Scientist: The target is bacterial 7,8-dihydroneopterin aldolase, and the binder is a small helical protein.

Target sequence: MDWLLVKGLTTLSKVGCLPVEQRVPQPIEVDIALQLDLRDAAQTDSIKRALDYRQVCEVVRELLERNSYKLLETAAYDIAQQLLERFPQVQRVRVEVRKPHPPIPVPLQWAGVQVELSRHAAS
Starting binder: MEGYTNRQKINIYLAELDGLMDIYGDAAVELFEEKLEEKGLSLRDMINPKAYEKIIQALEEVVEELR

The predicted pose of the binder on its target:
Amino acid sequence: MDWLLVKGLTTLSKVGCLPVEQRVPQPIEVDIALQLDLRDAAQTDSIKRALDYRQVCEVVRELLERNSYKLLETAAYDIAQQLLERFPQVQRVRVEVRKPHPPIPVPLQWAGVQVELSRHAAS
Amino acid sequence: MEGYTNRQKINIYLAELDGLMDIYGDAAVELFEEKLEEKGLSLRDMINPKAYEKIIQALEEVVEELR
């Protein structure tokens, strides 16, 4: 059971239900795990046979910079759905989206969600 | 705000800015953008931890002016 990982991907986005969250973009951190068979790329040592993590980062960055979201859940599922659509070789995707700067008056490190989608989860 | 990290201070001040938006609407954020500009920054610098001290100063100035 092989996984491609992207950890700590950070971009500016507007995520949250508060007016300040829709007006002031904030750093949003993303962890991604993509389940796919890595053996063919590993055996050939060929980028042409690999899922390029740079393309993964680009999809996520474009989504978060181009859209605003009220809910972390919505952002996370949108990312997961787009990654499954863009990369047909991926069988399962896990996405964690974190707000390191939620606008609350108490100390915390971040608020976030983790979601998982499988290509055949509903059938 | 003694004892809080810069990350925590940003969170607390963003909550205060949201409260000011209840009273002043977008004008509160526009003032924040003005204070950032005075420090050579913009909202894009929210991604940059090296800018956090100046961002906090800008937020403090907005809160002080609109308090």
């Amino acid at each position: 059971m092989d996984w491609l990982l992207v950890k700590g991907l950070t971009t500016l986005s507007k995520v949250g239900c508060l007016p300040v969250e829709q007006r002031v973009p904030q750093p949003i951190e993303v962890d991604i795990a993509l389940q796919l068979d890595l053996r063919d790329a590993a055996q050939t040592d060929s980028i042409k046979r690999a899922l390029d993590y740079r393309q993964v980062c680009e999809v996520v960055r474009e989504l978060l910079e181009r859209n605003s979201y009220k809910l972390l859940e919505t952002a996370a599922y949108d990312i997961a759905q787009q990654l499954l659509e863009r990369f047909p070789q991926v069988q399962r995707v896990r996405v964690e989206v974190r707000k390191p700067h939620p606008p609350i008056p108490v100390p915390l490190q971040w608020a976030g969600v983790q979601v998982e989608l499988s290509r055949h989860a509903a059938s | 705000m003694e004892g809080y990290t810069n990350r925590q201070k940003i969170n607390i001040y963003l909550a205060e800015l949201d409260g000011l938006m209840d009273i002043y609407g977008d004008a509160a954020v526009e003032l924040f953008e003005e204070k950032l500009e005075e420090k050579g920054l913009s909202l894009r610098d929210m991604i940059n931890p090296k800018a956090y001290e100046k961002i906090i100063q800008a937020l403090e100035e907005v809160v002080e002016e609109l308090r």

Every structure here is a computed model, and whether a change helps, hurts or leaves binding alone is likewise a computed judgement, not a measurement.

The first step makes four substitutions in the starting binder: glutamine in place of Asn11, tyrosine in place of Met21, tyrosine in place of Glu33 and serine in place of Ile47. What do the old residues touch?

Colleague: On binder helix 1, Asn11 lies against target His101 and Pro102, and Met21 against target Pro19 and Val20. Glu33, on helix 2, forms a salt bridge with target Arg23. Ile47, on helix 3, packs against target Thr10, Thr11 and Leu12. With all four replaced, predicted affinity falls steeply, so the starting binder stays the current lead. Gln11 even adds side-chain hydrogen bonds to the target backbone at Ile104 and Val106, and Tyr21 reaches Arg23. But Tyr33 has no charge to pair with Arg23, and Ser47 keeps only marginal contact. Those losses may outweigh the gains, though the step can't divide the blame.

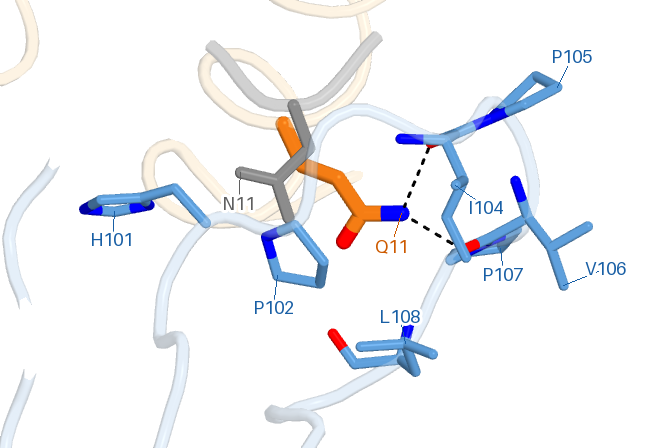
Close-up of glutamine (orange) in place of Asn11 (gray), with target residues including His101, Pro102, Ile104 and Val106 in blue. Each close-up shows one of several predicted models, with close polar atoms joined by dashes; only those that persist from model to model count as bonds in the text.

Scientist: The next step puts lysine in place of Leu17, glycine in place of Val29, tyrosine in place of Phe32 and glutamine in place of Arg44. Leu17 packs on target Val20, Val29 on Arg23 and Val24, and Phe32 on Val24, while Arg44 just grazes Leu12. How does it fare?

Colleague: It ranks lower than the current lead and is not carried forward. The binder settles in a different pose, where none of the four new residues holds a steady target contact. Trading greasy Leu17 and Val29 for a charged residue and a bare glycine plausibly weakens the old fit, but the four changes can't be separated.

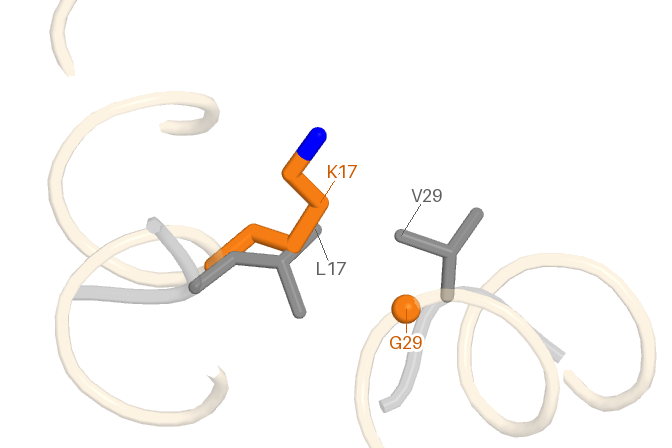
Close-up of lysine in place of Leu17 and glycine in place of Val29, with the old binder laid onto the new pose and no target residue close enough to draw.

Scientist: Now a single substitution on helix 4: arginine in place of Tyr52, which only brushes target Pro27.

Colleague: This one is predicted to boost binding, and it becomes the current lead. Arg52 makes only slight contact with target His101, while the unchanged Met21 now also packs on Arg23. Such small shifts don't really explain the gain.

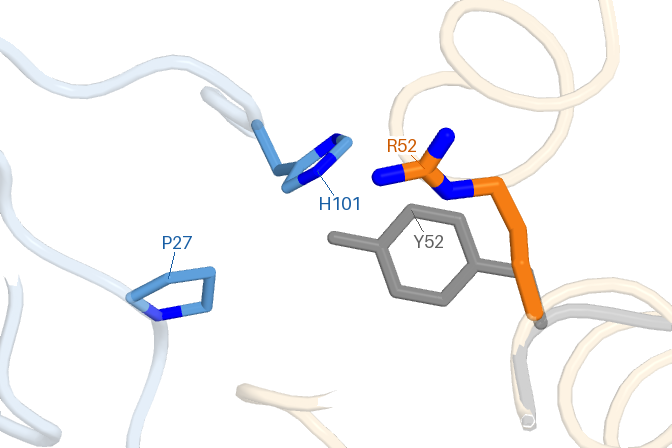
Close-up of arginine in place of Tyr52, with target Pro27 and His101.

Scientist: Staying on helix 4, valine in place of Ile56. That isoleucine has no steady contact with the target.

Colleague: The modelled interface improves again, and the valine is carried forward. Val56 doesn't touch the target either, so the contacts offer no reason.

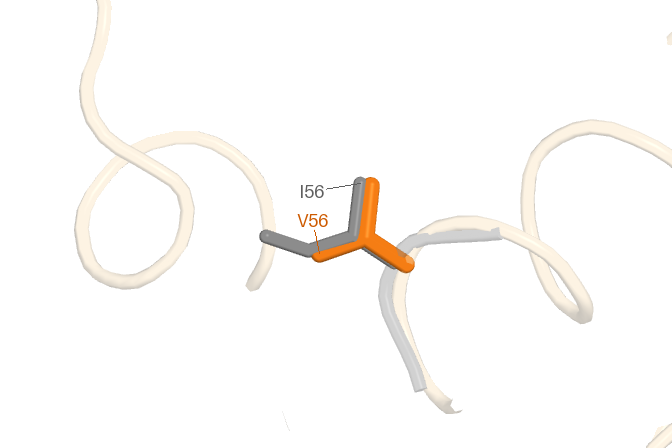
Close-up of valine in place of Ile56, with no target residue close enough to draw.

Scientist: Four together next: glutamate in place of Asp18, leucine in place of Phe32, asparagine in place of Glu33 and tyrosine in place of Arg44. Asp18 packs on target Leu18 and Val20, and its side chain hydrogen-bonds to the backbone of Val20. Glu33 still holds its salt bridge with Arg23. Phe32 and Arg44 have only faint contact, with Val24 and Leu12.

Colleague: The set is computed to be strongly unfavorable, and the current lead stands. Glu18 keeps the hydrogen bond and adds Pro19, and Tyr44 packs on Leu12. Leu32 and Asn33, however, have no steady contact. Losing the charge pair with Arg23 is a likely contributor, since asparagine is neutral, but it isn't isolated here.

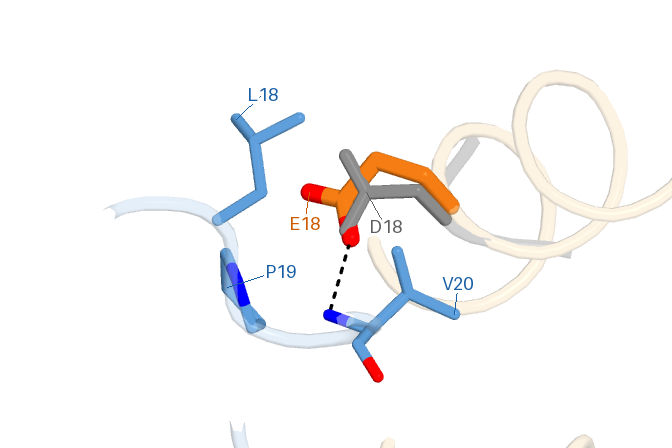
Close-up of glutamate in place of Asp18, with target Leu18, Pro19 and Val20.

Scientist: What about phenylalanine in place of Ile12, aspartate in place of Glu30, tyrosine in place of Leu43 and phenylalanine in place of Met46? The old residues meet target Pro105, Arg23 (weakly), Pro25 and Val24, in that order.

Colleague: Predicted affinity holds about level, so the set is not adopted. Phe12 stays on Pro105, Asp30 forms a salt bridge with Arg23, Tyr43 covers Val24 and Pro25, and Phe46 covers Val24 and Pro27. Meanwhile Arg7 loses its packing on His101. Gains and losses may roughly cancel.

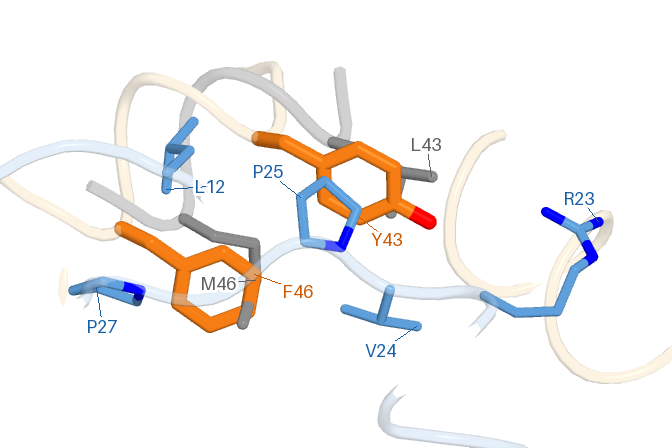
Close-up of phenylalanine in place of Met46 and tyrosine in place of Leu43, with target residues including Arg23, Val24, Pro25 and Pro27.

Scientist: Then aspartate in place of Gln8, near the start of helix 1, where the glutamine lightly touches target Pro107.

Colleague: It ranks level with the current lead, which is kept. Asp8 packs more firmly on Pro107, but a proline offers a charged group no partner, which may be why little changes.

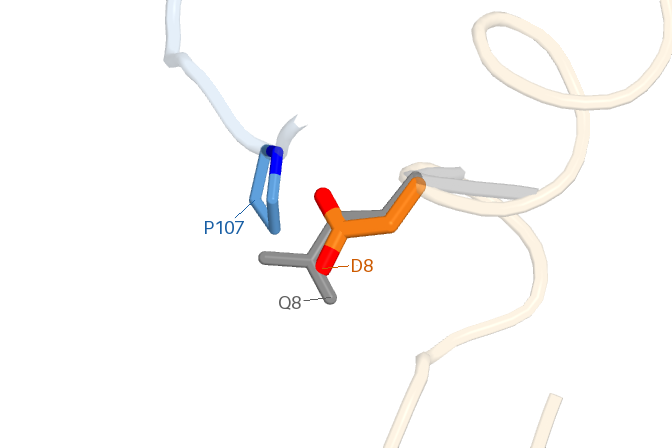
Close-up of aspartate in place of Gln8, with target Pro107.

Scientist: The next step has glutamine in place of Asn11, serine in place of Leu14, serine in place of Asp18 and glutamate in place of Asp26. In the current lead, Asn11 hydrogen-bonds to target His101 as well as packing on it and Pro102. Leu14 sits on Pro103, Asp18 has its contacts at Leu18 and Val20, and Asp26 forms a salt bridge with Arg23.

Colleague: Together they are predicted to diminish binding severely, and none is kept. Gln11 swaps the His101 hydrogen bond for one to the backbone of Leu108. Ser14 still meets Pro103, and Glu26 keeps the salt bridge. Ser18 loses both Leu18 and the hydrogen bond to Val20. A smaller, more polar surface at 14 may also cost something, but no single culprit stands out.

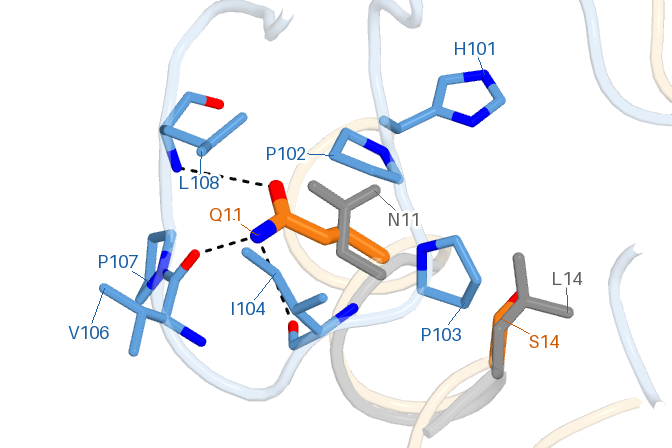
Close-up of glutamine in place of Asn11 and serine in place of Leu14, with target residues including His101, Pro102, Pro103 and Leu108.

Scientist: Phenylalanine in place of Tyr4, in the loop before helix 1? The tyrosine packs on target Pro107.

Colleague: No real change is predicted, and the tyrosine stays. Phe4 makes the same contact, so the aromatic ring probably matters more here than the hydroxyl.

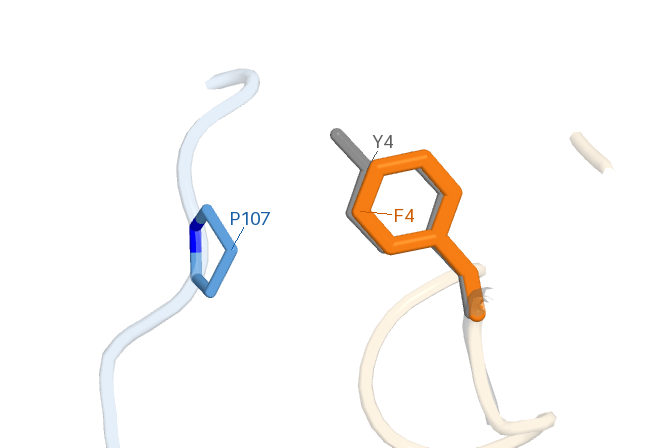
Close-up of phenylalanine in place of Tyr4, with target Pro107.

Scientist: Leucine in place of Ile47, then, which packs on target Thr10, Thr11 and Leu12.

Colleague: The modelled interface deteriorates, and the isoleucine stays. Oddly, Leu47 keeps all three contacts and adds Pro27, so the contact list doesn't account for the drop. The two side chains are equally greasy but differ in shape, which may matter.

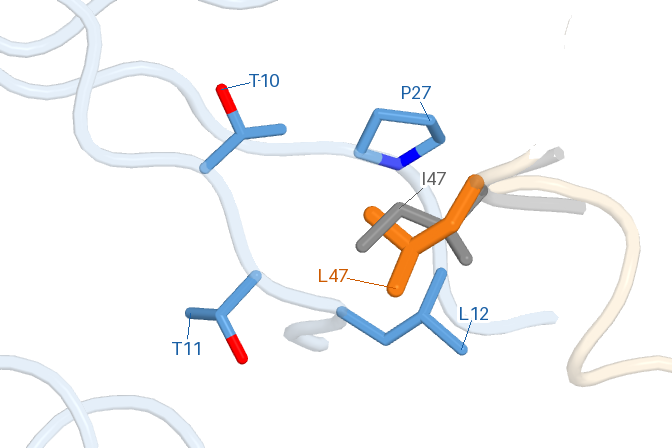
Close-up of leucine in place of Ile47, with target Thr10, Thr11, Leu12 and Pro27.

Scientist: Another set of four: glutamine in place of Asn11, leucine in place of Ala15, glutamate in place of Asp26 and leucine in place of Val29. Asn11 and Asp26 have the contacts already described, Ala15 packs on target Pro103, and Val29 on Arg23 and Val24.

Colleague: This ranks far lower than the current lead and is dropped. Gln11 loses the His101 hydrogen bond but gains others to the backbone of Pro102, Ile104 and Val106. Leu15 spreads over Pro103, Ile104 and Pro105. Glu26 keeps its salt bridge, while Leu29 loses Val24. Elsewhere, Leu14 comes off Pro103 and Glu33 loses its salt bridge. The bulkier Leu15 may push its neighbors aside, but that is a guess within a group.

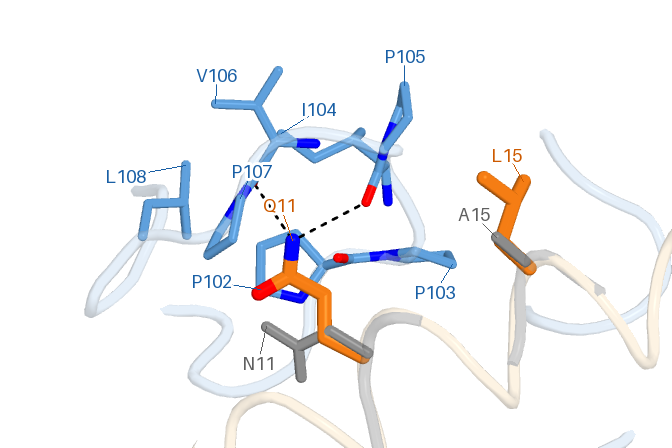
Close-up of glutamine in place of Asn11 and leucine in place of Ala15, with target residues including Pro102, Pro103, Ile104 and Pro105.

Scientist: Glutamine in place of Arg44 comes up again, this time alone. The arginine barely meets target Leu12.

Colleague: Predicted affinity is essentially unchanged, and the arginine stays. Gln44 packs a little better on Leu12, a greasy residue that gives neither polar side chain much to work with.

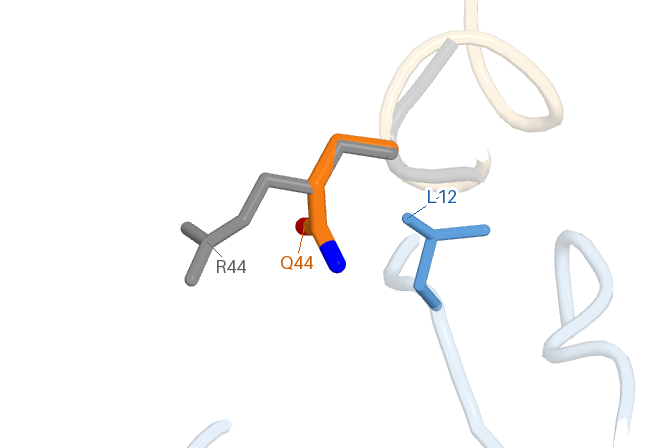
Close-up of glutamine in place of Arg44, with target Leu12.

Scientist: Next, tyrosine in place of Asp26, the helix 2 residue that packs on target Arg23 and forms a salt bridge with it.

Colleague: Predicted affinity falls sharply, so Asp26 is retained. Tyr26 still packs on Arg23, but the salt bridge is gone. As this is the only substitution, the missing negative charge is the likeliest reason.

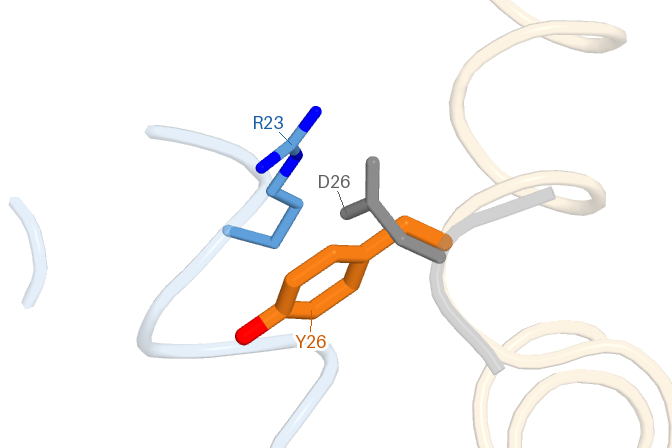
Close-up of tyrosine in place of Asp26, with target Arg23.

Scientist: And proline in place of Glu33, the other helix 2 acid paired with Arg23?

Colleague: That is computed to be highly unfavorable, and the glutamate remains. Pro33 has no steady contact, and Met46 slips from Val24 to Pro27. The lost charge pair fits the result, although proline also tends to disturb helices, so charge isn't tested cleanly.

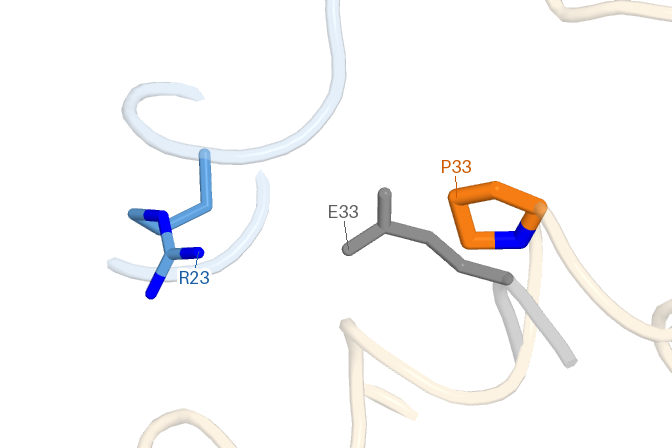
Close-up of proline in place of Glu33, with target Arg23.

Scientist: Phenylalanine in place of Asn11, alone. The asparagine packs on target His101 and Pro102 and hydrogen-bonds to His101.

Colleague: A large drop in predicted binding follows, and Asn11 stays. Phe11 packs on Pro100, His101 and Pro102, yet it can't replace the hydrogen bond. Nearby, Arg7 loses its contacts with Gln109, and Ile10 leaves His101. Greasy surface seems a poor substitute for polarity here.

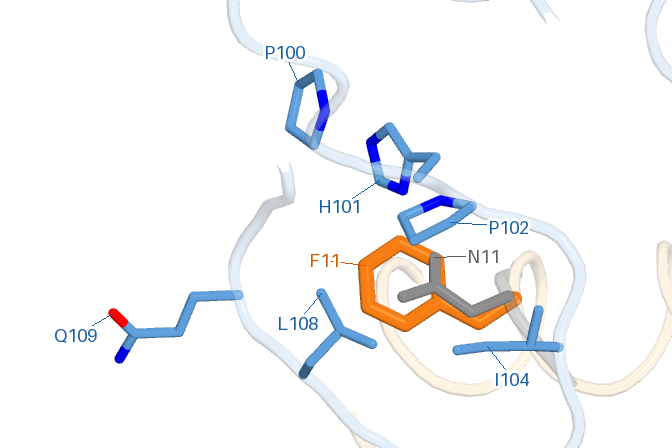
Close-up of phenylalanine in place of Asn11, with target residues including Pro100, His101, Pro102 and Gln109.

Scientist: Now aspartate in place of Gln8, arginine in place of Lys39, phenylalanine in place of Met46 and phenylalanine in place of Leu59. Gln8 grazes target Pro107, Met46 packs on Val24, and Lys39 and Leu59 have no steady contact.

Colleague: The combination ranks higher, and all four are carried into the current lead. Asp8 packs on Pro107, and Phe46 covers Val24 and Gln26. Leu14 also reaches His101, and Ile47 reaches Pro27. Arg39 and Phe59 still touch nothing on the target. Asp8 alone made no difference earlier, and the larger aromatic at 46 may help, but the gain belongs to the set.

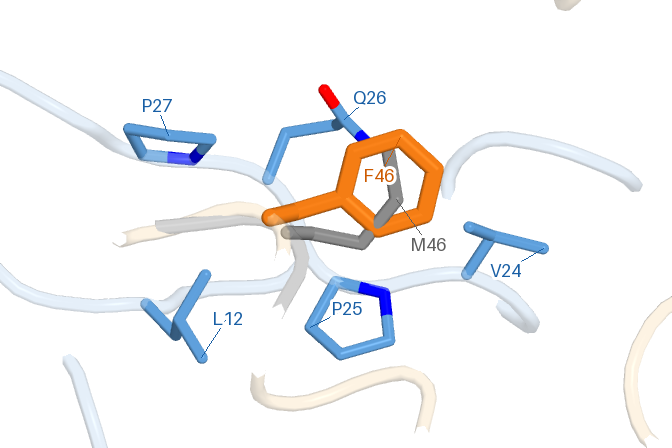
Close-up of phenylalanine in place of Met46, with target residues including Val24, Pro25, Gln26 and Pro27.

Scientist: Serine in place of Arg7, threonine in place of Asn11, tryptophan in place of Asp18 and aspartate in place of Glu33. The Arg7 side chain hydrogen-bonds to the target backbone at Pro100, Leu108 and Gln109, and packs on His101 and Gln109. The other three have their familiar contacts.

Colleague: The modelled interface deteriorates badly, and the current lead is unchanged. Ser7 keeps only a hydrogen bond from its own backbone to His101. Thr11 holds the His101 hydrogen bond and adds one to the backbone of Pro100. Trp18 packs but loses the hydrogen bond to Val20, and Asp33, though still acidic, makes no steady contact with Arg23. Several polar links vanish at once, which probably hurts, but their shares are unknown.

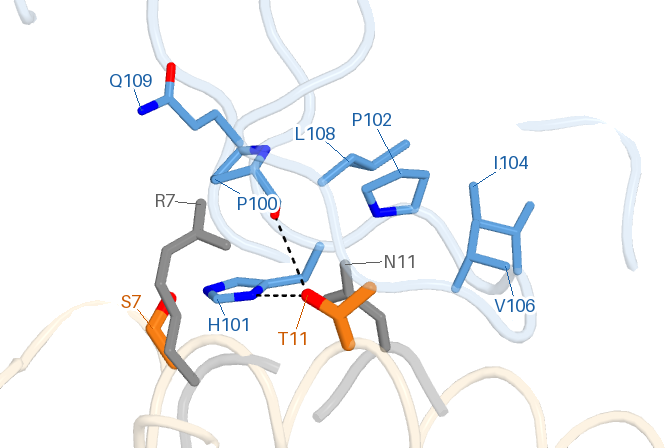
Close-up of threonine in place of Asn11 and serine in place of Arg7, with target residues including Pro100, His101, Leu108 and Gln109.

Scientist: Proline in place of Met21, on helix 1, where the methionine packs on target Pro19, Val20 and Arg23?

Colleague: It ranks far below the current lead, and Met21 stays. The modelling doesn't settle on a trustworthy placement for this variant, so no new contacts can be read. Proline's poor fit within a helix is a plausible cause.

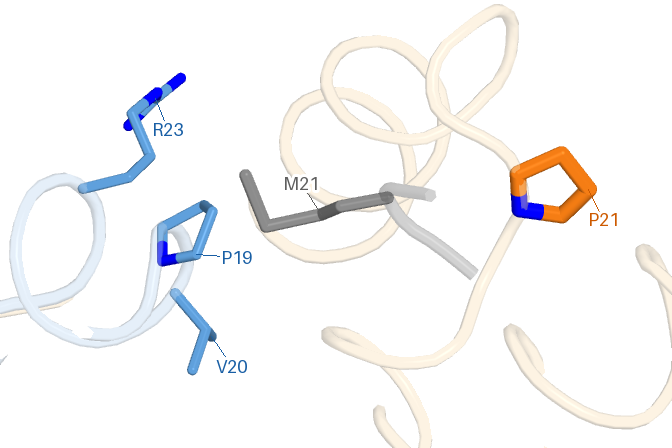
Close-up of proline in place of Met21, with the variant laid onto the earlier design's pose beside target Pro19, Val20 and Arg23.

Scientist: Which design does that leave in front?

Colleague: The one carrying Asp8, Arg39, Phe46, Arg52, Val56 and Phe59. It is predicted to bind far better than the starting binder, with a confidently modelled interface.

Final binder: MEGYTNRDKINIYLAELDGLMDIYGDAAVELFEEKLEERGLSLRDFINPKAREKIVQAFEEVVEELR

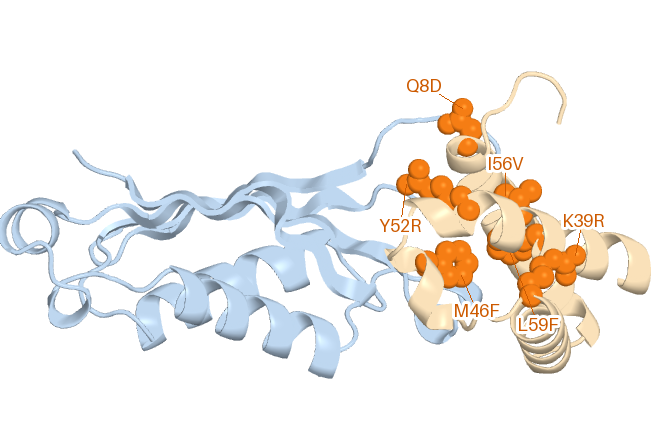
The whole final complex, with the target in pale blue, the binder in pale orange and the side chains that differ from the start as orange spheres.

Scientist: So what does this target want from a binder?

Colleague: The predictions favor acids facing target Arg23. At 26, aspartate clearly beats tyrosine; glutamate keeps the salt bridge but appears only in failing groups. At 33, tyrosine, asparagine, proline and even aspartate all lose the bridge in variants that rank far lower, though only proline is tried alone.

Around target His101, they favor a compact polar residue at 11. Asparagine beats phenylalanine outright, while glutamine and threonine are seen only in failing groups. Arg7 reaches the nearby loop backbone and looks worth keeping, as does Asp18 with its link to Val20, but neither is tested alone.

Greasy contacts fill in the rest. Isoleucine is favored over leucine at 47, against Thr10 to Leu12, and methionine over proline at 21. Position 4 accepts either aromatic ring on Pro107, and phenylalanine at 46 is compatible with the best design. Positions 8 and 44 are tolerant when changed alone.

What to avoid is giving up a charge pair or a key hydrogen bond for extra packing, or putting proline into these helices. More contacts don't guarantee a better prediction, as Leu47 shows, and the gains from Arg52 and Val56 remain unexplained.